# Designing a minibinder for hydroxypyruvate isomerase

The target is hydroxypyruvate isomerase from Alphaproteobacteria.

Target sequence: MPRFSVNISTMFTEYDFLDRFKVAKKHGFSAVEIQFPYEFPLTKVLAAKESAGVEITLINIGAGDLTTGGPGIAAHPGREEQFKVSVEEAYKYADSLKSTSVNVLAGTPSLEKFERRQCLDVLASNLYHAAEAFEKIGTKVLTEAVNTIDRPGFLLNSTAAAVEIIERAGHKNLAIQYDVYHMQIMEGNLVNTIRDNLDQIGHIQFADTPGRHEPGTGEINFPNLFDAIDKMGWKGWLGAEYVPSKRTEKTLGWMPELVT

Starting binder sequence: SDDDPFDLLLLLALAAADEFDDDDDDDDDDPFVFDRRYRDDDGDDVDLHLVIVRDEDGRTRFHAMYFRNGELERGFRGNEAELRAALAER

The two are predicted to dock like this:
Amino acid sequence: MPRFSVNISTMFTEYDFLDRFKVAKKHGFSAVEIQFPYEFPLTKVLAAKESAGVEITLINIGAGDLTTGGPGIAAHPGREEQFKVSVEEAYKYADSLKSTSVNVLAGTPSLEKFERRQCLDVLASNLYHAAEAFEKIGTKVLTEAVNTIDRPGFLLNSTAAAVEIIERAGHKNLAIQYDVYHMQIMEGNLVNTIRDNLDQIGHIQFADTPGRHEPGTGEINFPNLFDAIDKMGWKGWLGAEYVPSKRTEKTLGWMPELVT
Amino acid sequence: SDDDPFDLLLLLALAAADEFDDDDDDDDDDPFVFDRRYRDDDGDDVDLHLVIVRDEDGRTRFHAMYFRNGELERGFRGNEAELRAALAER
């Protein structure tokens, strides 16, 4: 049976952020993801996590202007020092929260201004730097392929590209984050792709498509997908990261029934 | 030892524990939090963090972290008895 985490940056948003940890626990989640915790004091995030008794499976390393419509920093020539500063901040949060992993968003560097190979070289170097830092605290570093319909120009847009960049970087503390939502849009073939790359995957996320809502609102056969992932021997988490179509607690019918 | 900011942070934790326990009427579940950042006499950036919180089972837990130049220099996580033992060893 797979273990599920919940992304509290996109789910349970009916509640104030620091309250979401306990709400997630109440609804059967023993682990959460947080996209960017940095606007909240570290000590308050830690207290909320500990009070609720949940684990943190993932946070993103700060992505600079990517979150406000810019090209981001991780693959952007000339922004390497900004990326290192983001690593330092993420390190403090990940260590204090005992996050299982951190994710690097490659971003959308302009391929009119920079050669693609140049951006990939910057990304590989930055991934290596992050991997060295986080290995010291036992946190894995991930990078994620993202669909180019939602994010035009996103540098890594396929599983193969994500695998290639971590192999190029060449650090044992690197893996990919496989997001079912993004890869259904870009390439499909979900079960086979996960199986073929299982040893390179460090975290799996999901949402249905179209709409990026909960399982059952779109085209993906989640009961079959979850069963297949479990039978492959995936031992990690499956992270729900969707925009609820209605109140979050009413969208959880895809979860197995709780055992009491 | 004498100027070790982490030892002072642990002493603060013990002193704050008395206030934390006395102030418990119901449970707002309000944690005690403390954060301090400064540059020390050697020019190093110091970040100190303390949390005292009741966990999901109602037990009081302590988290103390000392980062120097962005890296964890010293840390403590545990209950009050473990905190007292850590202070006695210093």
């Amino acid at each position: 049976m797979p273990r599920f985490s919940v992304n509290i940056s996109t789910m349970f948003t009916e509640y104030d952020f620091l309250d979401r940890f306990k709400v997630a626990k109440k609804h059967g989640f023993s682990a959460v993801e947080i996209q960017f915790p940095y606007e909240f004091p570290l000590t308050k995030v830690l207290a909320a996590k500990e009070s609720a008794g949940v684990e943190i499976t993932l946070i993103n390393i700060g992505a600079g202007d990517l979150t406000t419509g810019g090209p981001g920093i991780a693959a952007h020539p000339g922004r390497e020092e900004q990326f290192k500063v983001s690593v330092e901040e993420a390190y403090k949060y990940a260590d204090s929260l005992k996050s299982t992993s951190v994710n690097v968003l490659a971003g959308t560097p302009s391929l009119e201004k920079f050669e693609r190979r140049q951006c990939l070289d910057v990304l590989a170097s930055n991934l290596y730097h992050a991997a060295e830092a986080f290995e010291k605290i036992g946190t894995k570093v991930l990078t994620e392929a993202v669909n180019t319909i939602d994010r035009p120009g996103f540098l890594l847009n396929s599983t193969a590209a994500a695998v290639e960049i971590i192999e190029r970087a060449g650090h044992k503390n690197l893996a990919i984050q496989y997001d079912v939502y993004h890869m259904q849009i870009m390439e499909g073939n979900l079960v086979n792709t996960i199986r073929d790359n299982l040893d390179q995957i460090g975290h799996i996320q999901f949402a249905d498509t179209p709409g990026r809502h909960e399982p059952g609102t779109g085209e993906i056969n989640f009961p079959n997908l979850f069963d297949a992932i479990d039978k492959m021997g995936w031992k990690g988490w499956l992270g729900a990261e969707y925009v609820p179509s209605k109140r979050t607690e009413k969208t959880l019918g895809w979860m197995p029934e709780l055992v009491t | 030892s004498d100027d070790d900011p982490f030892d002072l942070l642990l002493l603060l934790a013990l002193a704050a524990a008395d206030e934390f326990d006395d102030d418990d009427d119901d449970d707002d579940d309000d944690p005690f939090v403390f954060d301090r950042r400064y540059r020390d006499d050697d020019g190093d950036d110091v970040d100190l963090h303390l949390v005292i919180v009741r966990d999901e089972d109602g037990r009081t837990r302590f988290h103390a972290m000392y980062f120097r130049n962005g890296e964890l220099e010293r840390g403590f996580r545990g209950n009050e008895a473990e905190l007292r033992a850590a202070l006695a060893e210093r």

All structures and mutation effects here are computed predictions, not measurements.

## Design 1

Problem: Binder Asp47 forms a salt bridge with target Lys92, while Leu50 and Leu72 only graze the target. Say whether Asp47Thr+Leu50Phe+Leu72Glu raises predicted binding.

Solution: It doesn't; it lowers it sharply, leaving no reliable pose. Threonine cannot form the salt bridge, which may contribute. The start remains the running best.

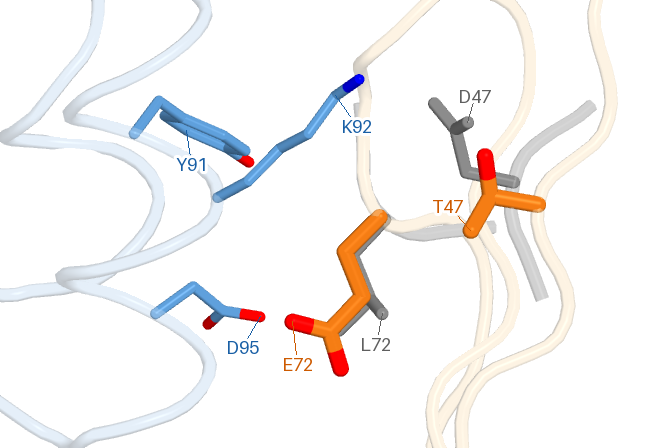
Leu72Glu and Asp47Thr overlaid on the earlier pose, with old side chains gray, new ones orange, and target Tyr91, Lys92 and Asp95 blue. Throughout, dashed lines are the polar contacts of just the one model drawn; the text follows the consensus of the predictions, so the two can differ.

## Design 2

Problem: Binder Met65 rests against target Leu46, and Gly70 brushes Tyr91 and Lys92. Is Met65Phe+Gly70Gln expected to keep, gain or lose binding?

Solution: Likely to lose a great deal. The model cannot place this binder confidently. Both residues grow bulkier, so crowding is possible.

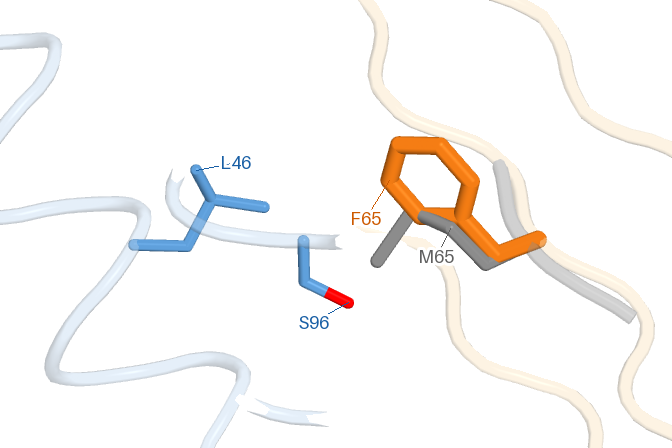
Met65Phe overlaid on the earlier pose, near target Leu46 and Ser96.

## Design 3

Problem: Binder Glu71, next to loop residue Gly70, pairs with target Lys136. Tag the prediction for Gly70Gln+Glu71Arg: better, worse or tie.

Solution: Far worse, with no dependable pose. Gly70Gln recurs, hinting that the loop needs glycine's flexibility, though the charge reversal could also matter.

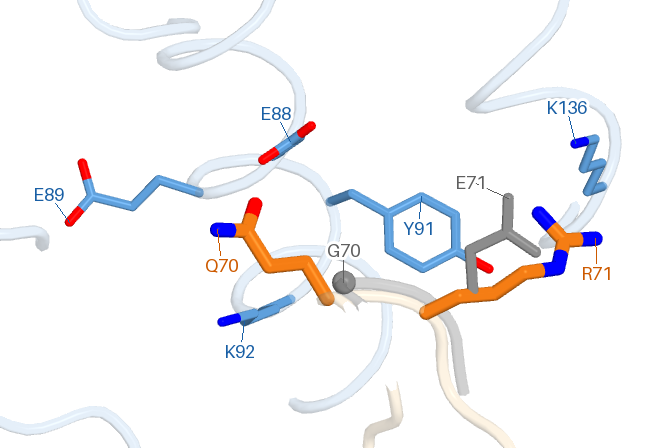
Gly70Gln and Glu71Arg overlaid on the earlier pose, near target Glu88, Lys92 and Lys136.

## Design 4

Problem: Binder Asp30 has no steady contact, and His63 lies against target Leu46 and Glu50. Glu56 pairs with target Lys25, touches Gly53 and makes a backbone hydrogen bond to Ser51. Say whether Asp30Glu+Glu56Pro+His63Phe raises predicted binding.

Solution: It doesn't; it lowers it greatly. Phe63 keeps histidine's partners, and Glu30 stays unengaged. Pro56 touches target Ser51 and Gly53 but loses both polar links. Packing on target Leu42, Ala47 and Ser96 also thins, so no single cause stands out.

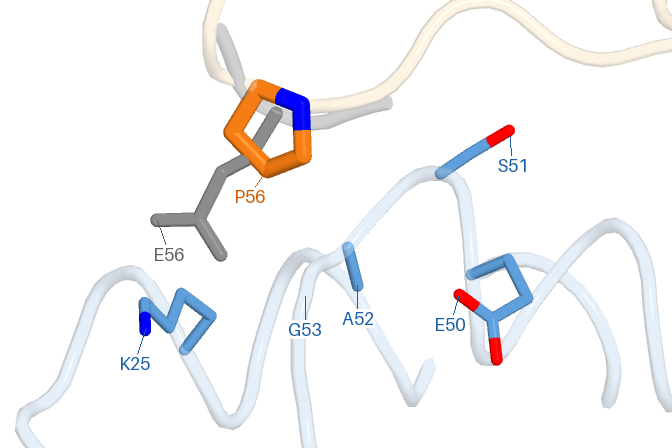
Glu56Pro near target Lys25, Ser51 and Gly53.

## Design 5

Problem: Binder Pro31 sits against target Ala47, Gly70 skims Tyr91 and Lys92, and Glu71 pairs with Lys136. Should Pro31Glu+Gly70Ala+Glu71Arg keep, gain or lose predicted binding?

Solution: Likely to lose heavily, and the pose is uncertain. Every design replacing Gly70 has fared badly, although always alongside other mutations.

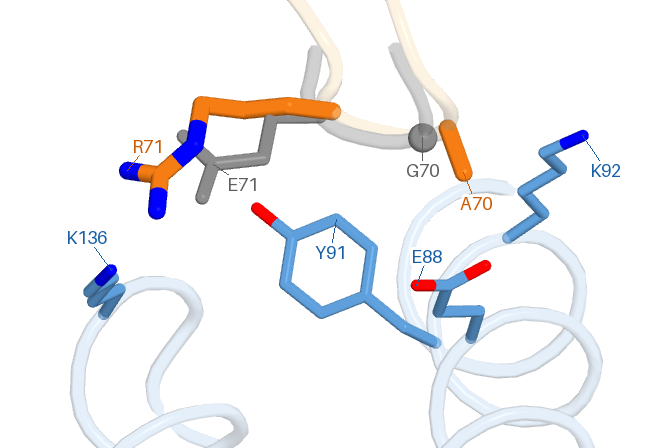
Glu71Arg and Gly70Ala overlaid on the earlier pose, near target Tyr91, Lys92 and Lys136.

## Design 6

Problem: Binder Asp47 pairs with target Lys92, His63 meets Leu46 and Glu50, and Thr60 has no lasting contact. Tag the prediction for Asp47Glu+Thr60Val+His63Phe: better, worse or tie.

Solution: Better, and all three mutations enter the running best. The longer Glu47 keeps the salt bridge and also packs against target Lys92. Phe63 retains histidine's partners, its nonpolar ring plausibly suiting Leu46. Val60 stays off the interface, and binder Arg77 loses its packing on target Ser96. The credit cannot be divided.

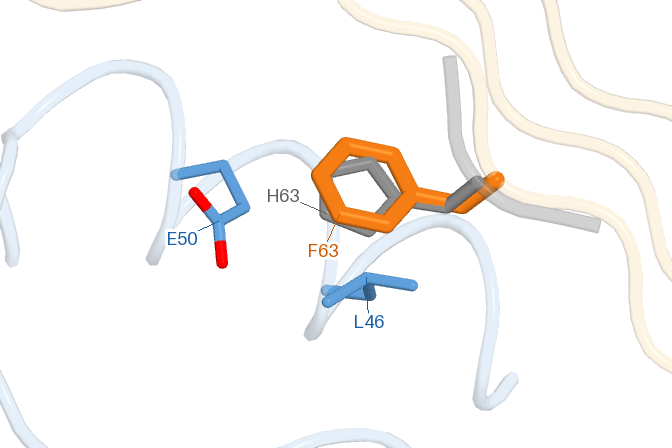
His63Phe beside target Leu46 and Glu50.

## Design 7

Problem: Binder Val33 touches target Thr43, and Glu47 pairs with Lys92. Arg77 hydrogen-bonds to the target's Ser96 backbone and lies against Lys98, despite their like charges. Say whether Val33Gln+Glu47Tyr+Arg77Ala raises predicted binding.

Solution: It doesn't; it falls steeply, and no convincing pose emerges. Losing both the salt bridge and the hydrogen bond may outweigh any relief from repulsion.

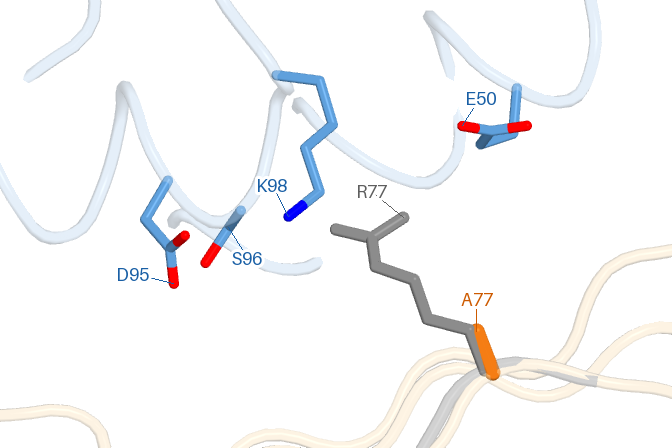
Arg77Ala overlaid on the earlier pose, near target Ser96 and Lys98.

## Design 8

Problem: Binder Val51 starts out against target Thr43, Leu46 and Ala47; Glu47 engages Lys92, and Arg77 reaches Ser96. Is Glu47Trp+Val51Leu+Arg77Gln expected to keep, gain or lose binding?

Solution: Likely to lose much of it, with no trustworthy placement. The same two polar anchors are replaced, and leucine may crowd the target helix.

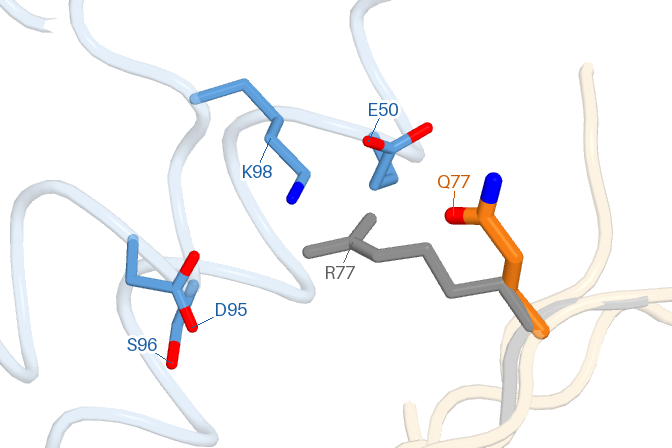
Arg77Gln overlaid on the earlier pose, near target Ser96 and Lys98.

## Design 9

Problem: Binder Arg37 sits near the like-charged target Lys92, Phe67 leans on that lysine, and Asp55 grazes Glu50 and Ser51. Tag the prediction for Arg37His+Asp55Phe+Phe67Leu: better, worse or tie.

Solution: Much worse, without a reliable pose. Leucine may cover the lysine's hydrocarbon stem less well than a ring does.

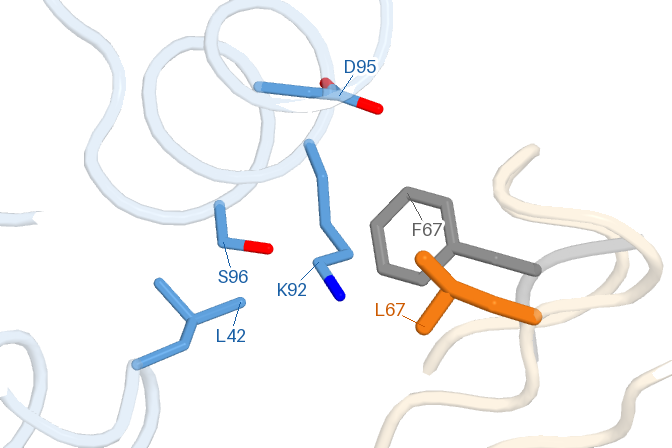
Phe67Leu near target Leu42 and Lys92.

## Design 10

Problem: Binder Val33 contacts target Thr43, Glu47 engages Lys92, and Phe63 covers Leu46 and Glu50. Say whether Val33Glu+Glu47Asp+Phe63His raises predicted binding.

Solution: It doesn't; it drops markedly, and the pose is unresolved. Two mutations from Design 6 are undone, but putting a charge at a packing position could also be responsible.

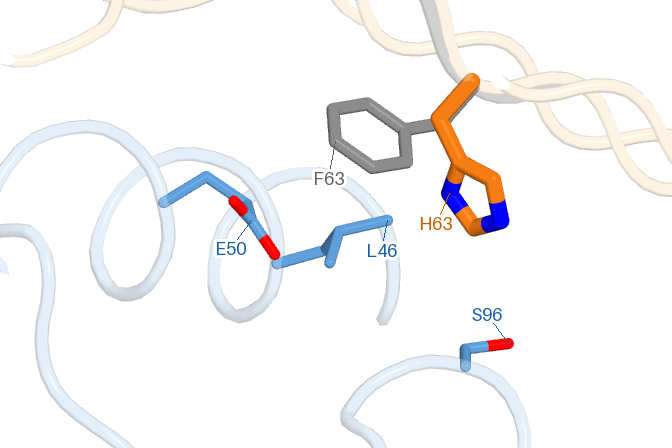
Phe63His overlaid on the earlier pose, near target Leu46 and Glu50.

## Design 11

Problem: Binder His49 touches target Thr43, while Glu56 pairs with Lys25 and meets Gly53. Should His49Lys+Glu56Met keep, gain or lose predicted binding?

Solution: Likely to lose substantially. Lys49 reaches target Leu42 and Thr43, and Met56 lies against Lys25 and Ala52 without a salt bridge. Binder Asp35 loses its hydrogen bond to target Thr43, a possible cause.

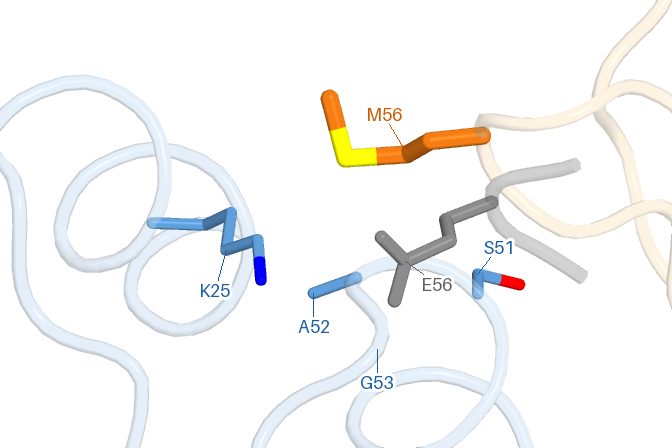
Glu56Met near target Lys25 and Ala52.

## Design 12

Problem: Binder Glu56 contacts target Lys25 and Gly53, and Phe67 rests on Lys92. Tag the prediction for Glu56Thr+Phe67Glu: better, worse or tie.

Solution: Worse. Thr56 touches only target Ala52. Glu67 gains a salt bridge with Lys92, but binder Val33 and Met65 come away from target Thr43 and Leu46. The new charge pair apparently cannot offset the losses.

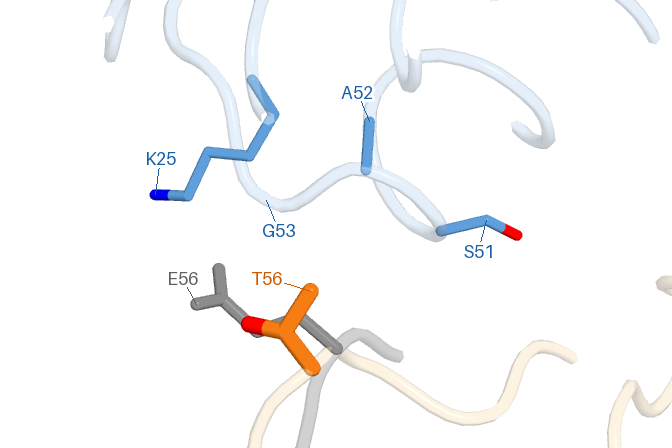
Glu56Thr near target Lys25, Ala52 and Gly53.

## Design 13

Problem: Binder Glu56 and Glu71 form salt bridges with target Lys25 and Lys136, respectively. Say whether Glu56Pro+Glu71Arg raises predicted binding.

Solution: It does, and both join the running best. Pro56 nestles against target Ser51, Ala52 and Gly53, perhaps stiffening the binder's loop at this helix end. Arg71 only brushes target Glu88, and Phe67 gains contact with target Leu42. Both salt bridges appear dispensable here. Each mutation featured in an earlier loss, so accompanying changes evidently matter.

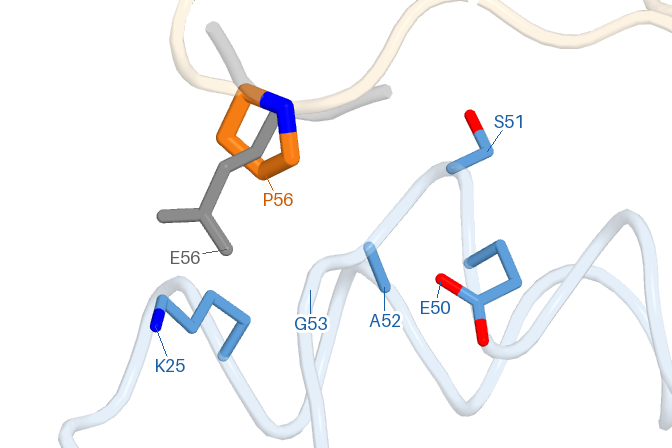
Glu56Pro near target Ser51, Ala52 and Gly53.

## Design 14

Problem: Binder Val33 now just skims target Thr43 and Ala47, while Asp35 hydrogen-bonds to Thr43. Is Val33Ile+Asp35Glu expected to keep, gain or lose binding?

Solution: Likely to keep it about level, so neither is adopted. Ile33 packs against target Thr43 and Lys44, and Glu35 preserves the hydrogen bond. Gains at target Leu46 and Ala47 may be balanced by losses at Ser51 and Leu42.

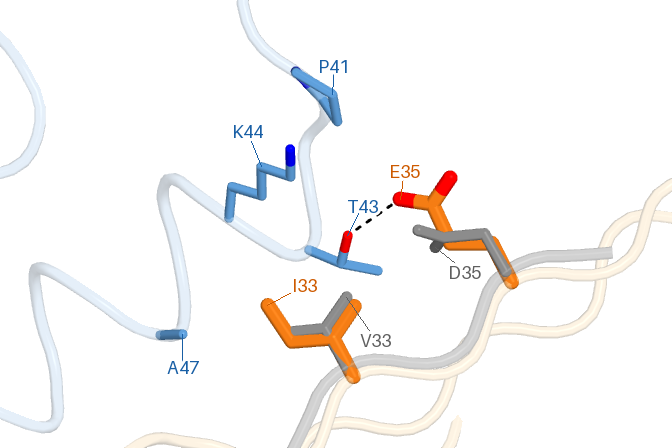
Val33Ile and Asp35Glu near target Thr43, Lys44 and Ala47.

## What the predictions favor

The overall best is Design 13, carrying Asp47Glu+Glu56Pro+Thr60Val+His63Phe+Glu71Arg. It has a confident modelled interface and is predicted to bind far better than the start.

Final sequence: SDDDPFDLLLLLALAAADEFDDDDDDDDDDPFVFDRRYRDDDGDDVELHLVIVRDPDGRVRFFAMYFRNGRLERGFRGNEAELRAALAER

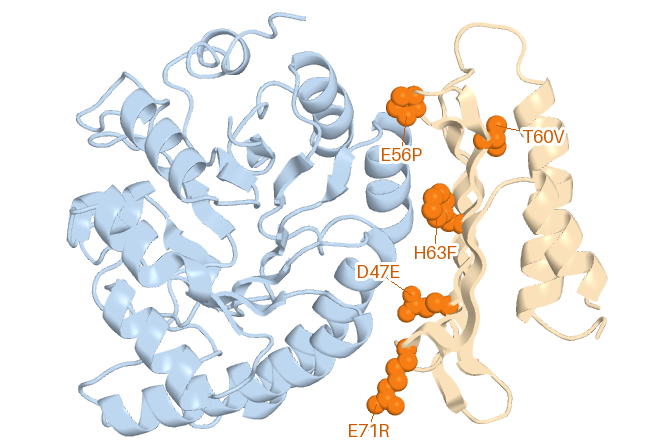
The final complex, with the target pale blue, the binder pale orange and mutated side chains as orange spheres.

The predictions favor binder strands lying across two target helices. Compact Pro31, Val51, Val53 and Pro56 follow the target from Thr43 to Gly53, with His49 also touching Thr43. Aromatic Phe63 covers target Leu46 and Glu50, and Phe67 spans Leu42 and Lys92.

Polar anchors complete the interface: an acid at binder position 35 for target Thr43, Glu47 for Lys92, Arg61 for Glu50, and Arg77 for the Ser96 backbone.

The predictions discourage removing the acid at binder position 47 or replacing Phe67, Gly70 or Arg77. Every design combines mutations, however, so these preferences remain inferences.